The target is a peptidyl-tRNA hydrolase from Euarchontoglires, the mammalian group that includes primates and rodents, and the sequence may cover just one domain. Its site is built mostly from two loops, with small contributions from a helix and neighboring strands.

Target sequence: MHREVGPAFRVVRKMAASGAEPQVLVQYLVLRKDLSQAPFSWPAGALIAQACHAATAALHTYRDHPHTAAYLQELGRMRKVVLEAPDETTLKELAETLQQKNIDHMLWLEQPENITTCIALRPYPKEEVGQYLKKFRLFK

The starting design is a helical minibinder of 85 residues: MSEEERRLIEALARYRSGELSRAELISALFNAMARAFEENYSSIEDFKSSPEMEFFRRILAEIYGVDPSDVDADIERLLYKHGLA

Predicted complex (target, then binder):
Amino acid sequence: MHREVGPAFRVVRKMAASGAEPQVLVQYLVLRKDLSQAPFSWPAGALIAQACHAATAALHTYRDHPHTAAYLQELGRMRKVVLEAPDETTLKELAETLQQKNIDHMLWLEQPENITTCIALRPYPKEEVGQYLKKFRLFK
Amino acid sequence: MSEEERRLIEALARYRSGELSRAELISALFNAMARAFEENYSSIEDFKSSPEMEFFRRILAEIYGVDPSDVDADIERLLYKHGLA
Repeated sequence: MHREVGPAFRVVRKMAASGAEPQVLVQYLVLRKDLSQAPFSWPAGALIAQACHAATAALHTYRDHPHTAAYLQELGRMRKVVLEAPDETTLKELAETLQQKNIDHMLWLEQPENITTCIALRPYPKEEVGQYLKKFRLFK
Repeated sequence: MSEEERRLIEALARYRSGELSRAELISALFNAMARAFEENYSSIEDFKSSPEMEFFRRILAEIYGVDPSDVDADIERLLYKHGLA
């Protein structure tokens, strides 16, 4: 990469800004599967709302992070991946791992049940976080 | 006694015995509220003032150890989760 500077200057900003970095940004979510199953038996809409709560909270909390800003600049191109955790214990263990590794996330606590239901990360390049998420399969 | 009330009384007994968690009982309550409304009411206002709703309030109040008049916000959150509020 090189920049040229002279008296009849131009700003090289255009060349440096527009294609310099891969930016496939994904917001990963991990949603409790057991909430859909007996004895909880939550309807699909209630489960979908949990993911929406967590995702919204994460985007707001980390709104000043450059990845979040870039992710939100192209609203028609936002990517989310929803993974499943089997229970609250597994979800909380993941939250502890993410905290220890300084991975920005929100753990949603649902009232009135007072249970955690979903983790949402802020937007990340998938390569930065995949190792912590590889054991979770897609939510079905 | 309705089927929803009977199921909920059974869930409450399991909660009191330690077989059911608080979140599991609240989930049973939440599902019973949805079924009761769908089967017996055409107006959310009538449902909110019904004897069935008072029964649901008493269960939730027992869970939190409070007066039934102190659970209205939690009842509204449960109704909202089903799209009824």

One side of the target's site is the loop Pro39, Phe40, Ser41, Trp42 and Pro43, with Ala46 in the helix beyond. The other is the loop Gln111, Pro112 and Glu113, flanked by the strand residues Glu110 and Ile115. The binder meets this surface mainly with helices 2 and 5.

Every structure and outcome here is a model's prediction, and none has been checked by experiment. Each mutant alters the binder and is compared with the baseline, the best design up to that point.

## Mutant 1: Ile26→Phe

Against the baseline, Ile26→Phe likely loses on binding. Ile26, in helix 2, rests against the target's Pro112 and Glu113. With phenylalanine there, the binder cannot be placed reliably, so the new contacts are unknown. A rigid aromatic ring may be too large for a space that suits the branched isoleucine. Ile26 stays.

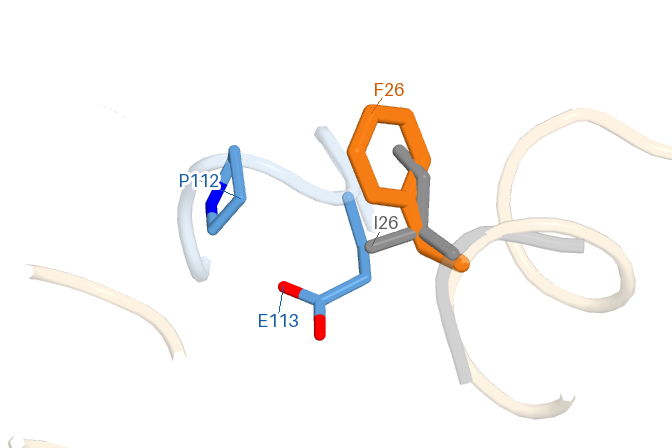
Ile26→Phe beside the target's Pro112 and Glu113, with the old side chain in gray, the new one in orange and target residues in blue. Each close-up shows one of several predicted models, with close polar atoms joined by dashes; a bond that most other predictions lack is treated as absent in the text.

## Mutant 2: Arg77→Lys and Leu78→Met

The modeled complex suggests that Arg77→Lys with Leu78→Met loosens binding to the target. In the baseline's helix 5, Arg77 lies along the target's Gln111 and hydrogen-bonds to its backbone, while Leu78 touches the target's Pro112. The mutant's position on the target is uncertain. Lysine keeps the charge but has fewer hydrogen-bond donors, and methionine is more flexible than leucine. Either could be responsible, and neither is kept.

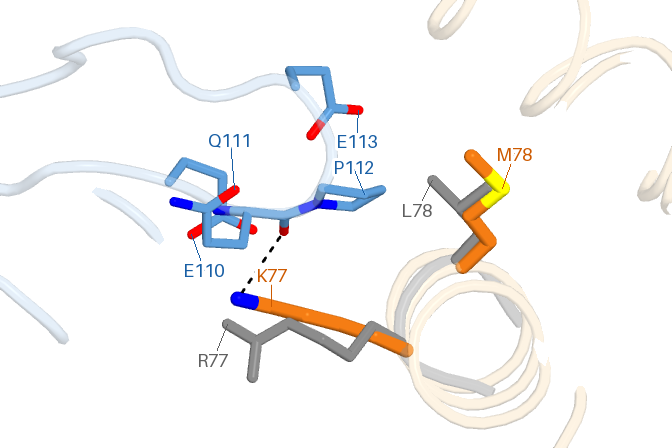
Arg77→Lys and Leu78→Met, with the target's Glu110 through Glu113.

## Mutant 3: Asn31→Phe

What Asn31→Phe produces is much weaker predicted binding. Asn31, in helix 2, hydrogen-bonds to the backbone of the target's Phe40 and Ser41, and the mutant yields no dependable model of the complex. A short amide is well suited to pairing with a loop's exposed backbone. Phenylalanine cannot make those bonds and adds bulk, which plausibly explains the loss. The baseline keeps Asn31.

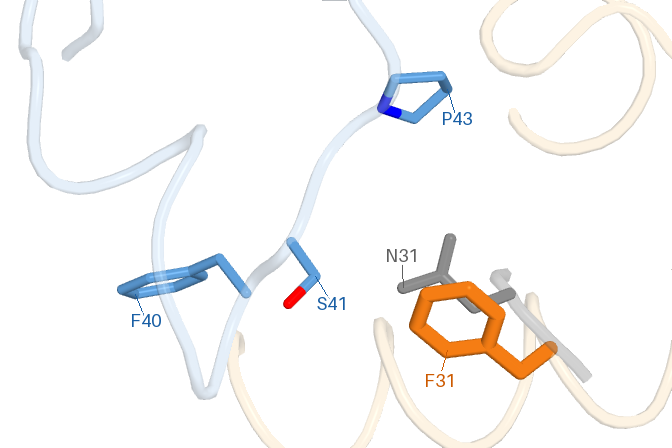
Asn31→Phe next to the target's Phe40, Ser41 and Pro43.

## Mutant 4: Arg22→Gln

Compared with the baseline, Arg22→Gln likely ties on binding. Arg22, in helix 2, only grazes the target's Pro112, Glu113 and Asn114, and glutamine makes no consistent contact. Although a positive charge near a glutamate can look useful, this one appears too peripheral to matter much. The change is not carried forward.

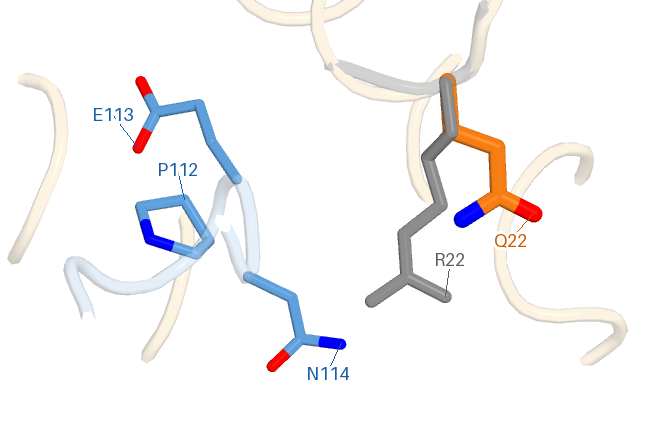
Arg22→Gln with the target's Pro112, Glu113 and Asn114.

## Mutant 5: Ala23→His

Modeling suggests that Ala23→His greatly loosens binding to the target. Ala23, in helix 2, sets its methyl group against the target's Ile115. With histidine, no trustworthy arrangement of the two proteins emerges. The helix probably approaches so closely here that a larger, polar ring has no room. Ala23 remains.

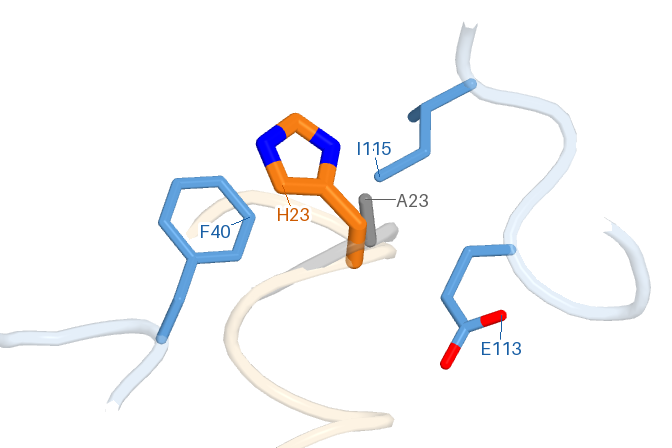
Ala23→His among the target's Phe40, Glu113 and Ile115.

## Mutant 6: Tyr64→Phe

The expected result of Tyr64→Phe is essentially unaltered binding. Tyr64, in helix 4, hydrogen-bonds to the backbone of the target's Pro112. Phenylalanine lacks the hydroxyl and instead leans its ring on the same proline. Either the hydrogen bond is worth little or the nonpolar contact makes up for it. The baseline retains tyrosine.

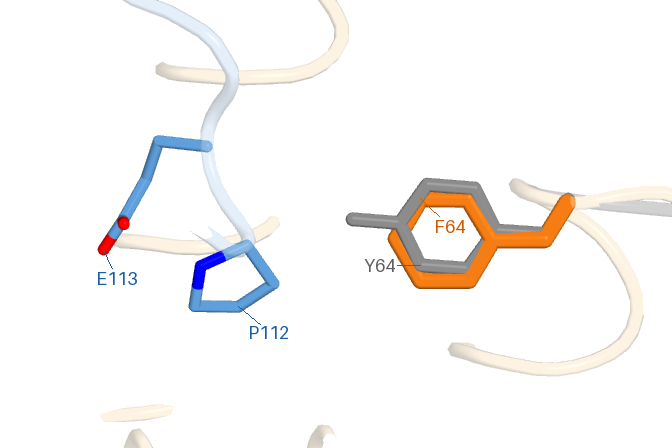
Tyr64→Phe near the target's Pro112 and Glu113.

## Mutant 7: Ser27→Leu and Lys81→Leu

Against the baseline, Ser27→Leu with Lys81→Leu likely loses on binding. Ser27, in helix 2, touches the target's Phe40 and hydrogen-bonds to its Trp42. Lys81, in helix 5, touches the target's Ala46 and forms salt bridges with its Glu110 and Glu113.

The mutant cannot be positioned with any certainty. Leucine can supply neither the hydrogen bond nor the charge, so the site's nonpolar residues apparently do not compensate for these lost polar partners. The pair does not show which change costs more, and both are dropped.

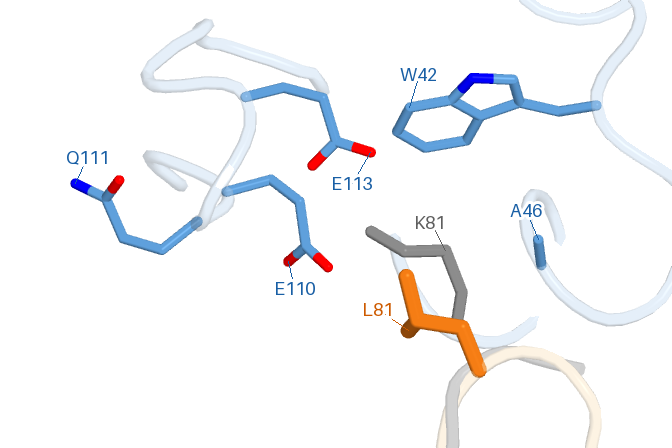
Lys81→Leu, with the mutant laid onto the earlier design's pose, near the target's Trp42, Ala46, Glu110, Gln111 and Glu113.

## Mutant 8: Lys81→Arg

The modeled complex suggests that Lys81→Arg tightens binding to the target. Arginine keeps lysine's contact with the target's Ala46 and its salt bridges to Glu110 and Glu113. It also presses against the target's Trp42 and Glu110 and hydrogen-bonds to the backbone of Gln111. Its broad, flat guanidinium group can donate hydrogen bonds in several directions, which probably lets it engage both sides of the site more fully.

Elsewhere, the binder's Ala23 shifts from the target's Ile115 to Glu113, and the binder's His82 loses touch with the target's Pro43. This mutant becomes the baseline.

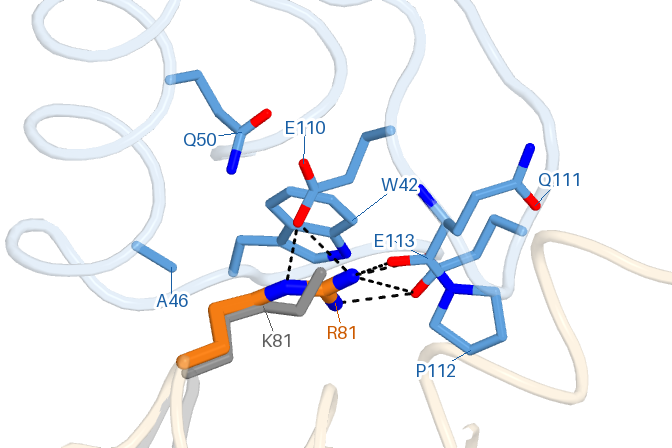
Lys81→Arg with the target's Trp42, Ala46, Gln50 and Glu110 through Glu113.

## Mutant 9: Arg81→Asn

What Arg81→Asn produces in the prediction is far weaker binding. Arg81 links the target's Trp42 and Ala46 with its Glu110, Gln111 and Glu113, whereas the asparagine mutant has no reliably modeled placement. Asparagine can form hydrogen bonds, but it is short and neutral. Polarity alone seems insufficient where reach and positive charge are needed. Arg81 stays.

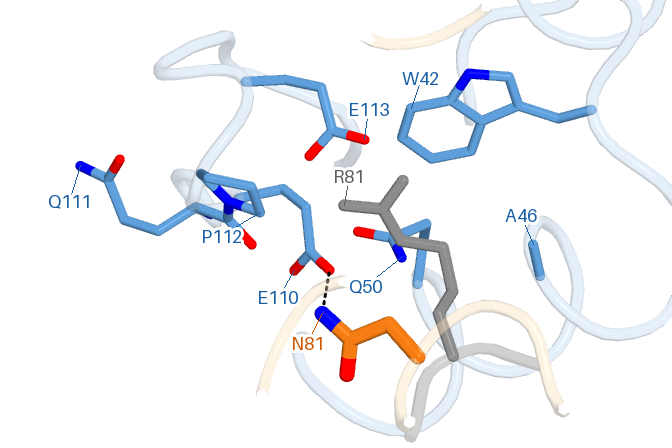
Arg81→Asn with the target's Trp42, Ala46, Gln50 and Glu110 through Glu113.

## Mutant 10: Ser27→Lys

Relative to the baseline, Ser27→Lys likely loses on binding by a wide margin. Serine fits against the target's Phe40 while hydrogen-bonding to its Trp42, and with lysine the complex is too uncertain to read. A long, charged side chain probably cannot be accommodated beside these aromatic rings. Crowding would also fit the earlier mutant containing Leu27, although that one carried a second change. Ser27 is retained.

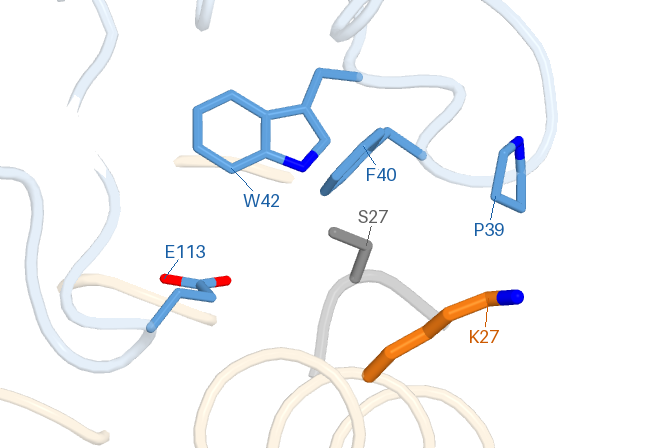
Ser27→Lys near the target's Pro39, Phe40, Trp42 and Glu113.

## Mutant 11: Glu24→Gln

The model suggests that Glu24→Gln tightens binding to the target. At this position in helix 2, glutamate and glutamine both lie against the target's Pro39 and Phe40, and the mutant also brings the binder's Leu20, in a loop, onto that proline. Glutamine has nearly the same shape without the charge, so it may cost less to shield from water beside these nonpolar rings. Gln24 joins Arg81 in the baseline.

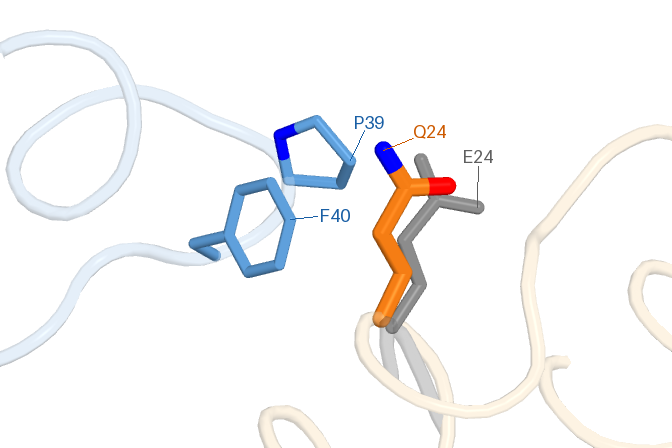
Glu24→Gln against the target's Pro39 and Phe40.

## Mutant 12: Asn31→Arg and Arg81→Lys

Together, Asn31→Arg and Arg81→Lys produce much weaker computed binding. Arg31 keeps asparagine's hydrogen bond to the backbone of the target's Phe40 but loses the one to Ser41. Lys81 still touches the target's Trp42, Ala46 and Glu110 and keeps the salt bridges, but no longer bonds to the backbone of Gln111.

The binder's Leu20 and Arg77 also lose contact with the target's Pro39 and Pro112, respectively, while its His82 regains the target's Pro43. Losing backbone bonds on both loops may explain the drop, though this mutant cannot apportion it. Neither change is kept.

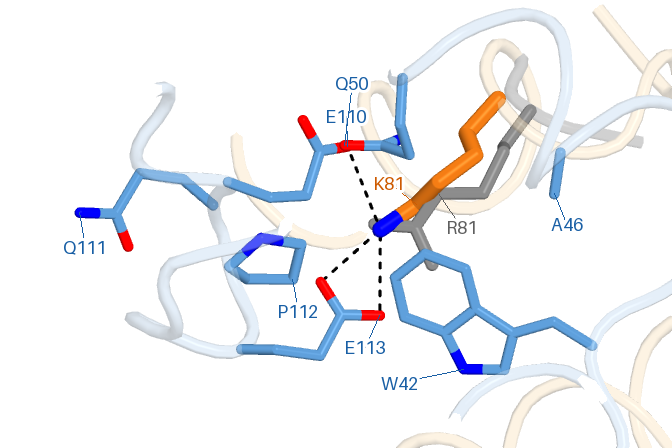
Arg81→Lys with the target's Trp42, Ala46, Gln50 and Glu110 through Glu113.

## Mutant 13: Glu39→Lys and Ile44→Val

Against the baseline, Glu39→Lys with Ile44→Val likely wins on binding. The binder's positions 39, in helix 2, and 44, in helix 3, have no sustained contact with the target before or after, so contacts do not explain the gain. One change reverses a charge and the other trims a nonpolar side chain. An effect on overall electrostatics or on the binder's own fold is possible, but neither change can be credited alone. Both enter the baseline.

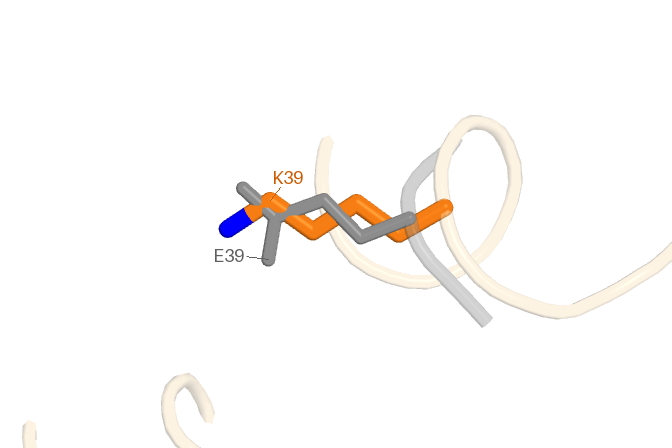
Glu39→Lys on the binder, with no target residue close enough to be drawn.

## Mutant 14: Arg81→Lys and His82→Phe

The modeled complex suggests that Arg81→Lys with His82→Phe loosens binding to the target. Lys81 keeps the salt bridges and the contact with the target's Ala46, but gives up arginine's close fit against Trp42 and Glu110 and its bond to the Gln111 backbone. The binder's Ala23 also parts from the target's Glu113.

Next door in helix 5, neither His82 nor Phe82 stays in contact with the target. The visible losses point toward position 81, though they do not exclude an effect of Phe82. The baseline stands.

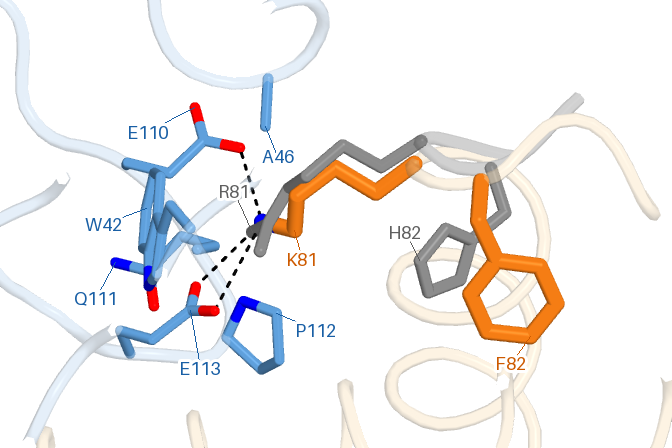
Arg81→Lys and His82→Phe with the target's Trp42, Ala46 and Glu110 through Glu113.

## Mutant 15: Asn31→Arg and His82→Phe

What Asn31→Arg and His82→Phe produce is far weaker predicted binding. Arg31 merely rests against the target's Ser41, without asparagine's hydrogen bonds to the backbone of Phe40 and Ser41. Position 82 again stays clear of the target.

Arg31 is never tested alone, but every mutant that replaces Asn31 is predicted to lose heavily. This suggests that the loop needs a donor of the right length and orientation, which arginine does not provide. Both changes are set aside.

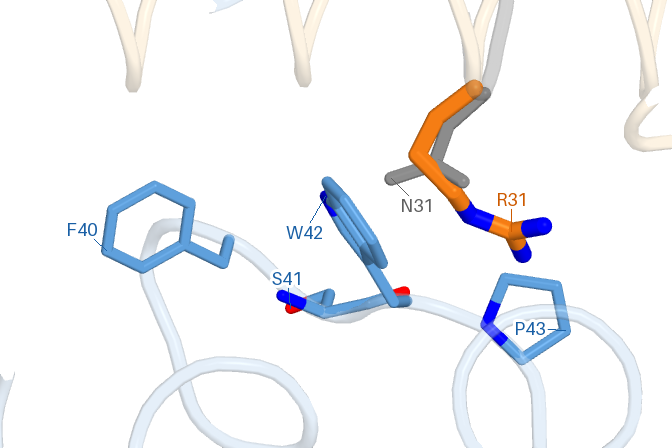
Asn31→Arg beside the target's Phe40, Ser41, Trp42 and Pro43.

## Mutant 16: Ala73→Glu

Against the baseline, Ala73→Glu likely ties on binding. Position 73 is in helix 5, but neither alanine nor glutamate there makes lasting contact with the target. The added length and charge are presumably tolerated because they lie outside the interface. Ala73 remains.

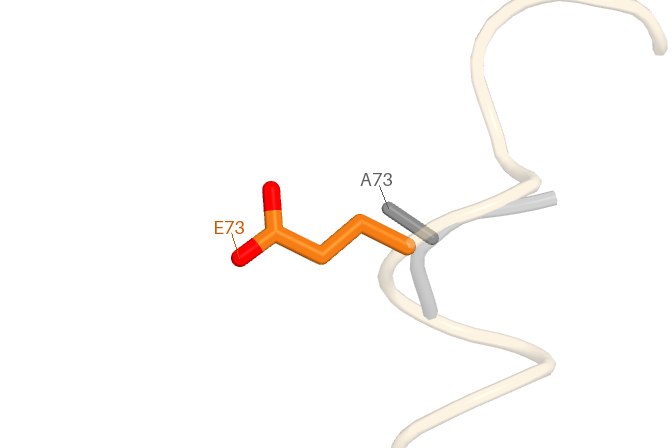
Ala73→Glu on the binder, with no target residue within drawing range.

## Mutant 17: Arg81→Lys

Modeling suggests that Arg81→Lys on its own loosens binding to the target. Lysine again keeps the contact with the target's Ala46 and the salt bridges to Glu110 and Glu113, while losing the close fit against Trp42 and Glu110 and the bond to the Gln111 backbone. Since the charge is unchanged, arginine's advantage probably lies in its shape and hydrogen bonding. This change could account for the decline in mutant 14, while the larger drop in mutant 12 implicates Arg31 as well. Arg81 stays.

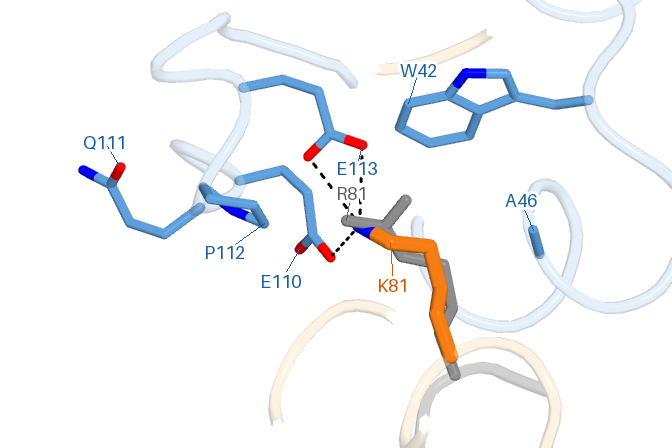
Arg81→Lys with the target's Trp42, Ala46 and Glu110 through Glu113.

## The best design

The best design is mutant 13, which carries Glu24→Gln, Glu39→Lys, Ile44→Val and Lys81→Arg. It is predicted to bind far better than the starting design, and its interface is modeled with confidence.

Final sequence: MSEEERRLIEALARYRSGELSRAQLISALFNAMARAFEKNYSSVEDFKSSPEMEFFRRILAEIYGVDPSDVDADIERLLYRHGLA

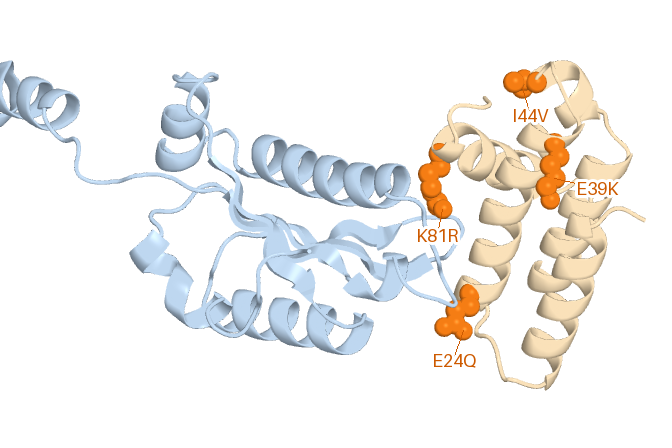
The whole final complex, with the target in pale blue, the binder in pale orange and the side chains that differ from the start as orange spheres.

## What this target wants

The predictions favor an arginine at binder position 81, where it can pair with the target's Glu110 and Glu113, bond to the Gln111 backbone and lie against Trp42 and Ala46. Lysine is a poorer substitute, and short, neutral asparagine is much poorer.

Along the target's Pro39 to Pro43 loop, they favor uncharged polar side chains on binder helix 2. These are Asn31 for the backbone of Phe40 and Ser41, a small Ser27 for Trp42, and Gln24 over glutamate beside Pro39 and Phe40. Ala23 is best kept small against the target's Glu113 and Ile115, and isoleucine is preferred to phenylalanine at binder position 26, against Pro112 and Glu113.

Around this core, the binder's Leu20 meets the target's Pro39, Phe30 covers Pro43 and Ala46, Arg77 lies along Gln111, and Asp74 and Leu78 touch Pro112. None of these is changed alone, so their individual requirements remain open. Binder positions 22, 64 and 73 tolerate the changes tried, and Lys39 with Val44 is favored as a pair for reasons the contacts do not reveal.

The predictions argue most strongly against adding bulk at binder positions 23 and 27, replacing the backbone-bonding asparagine at 31, and giving up the long, positive side chain at 81.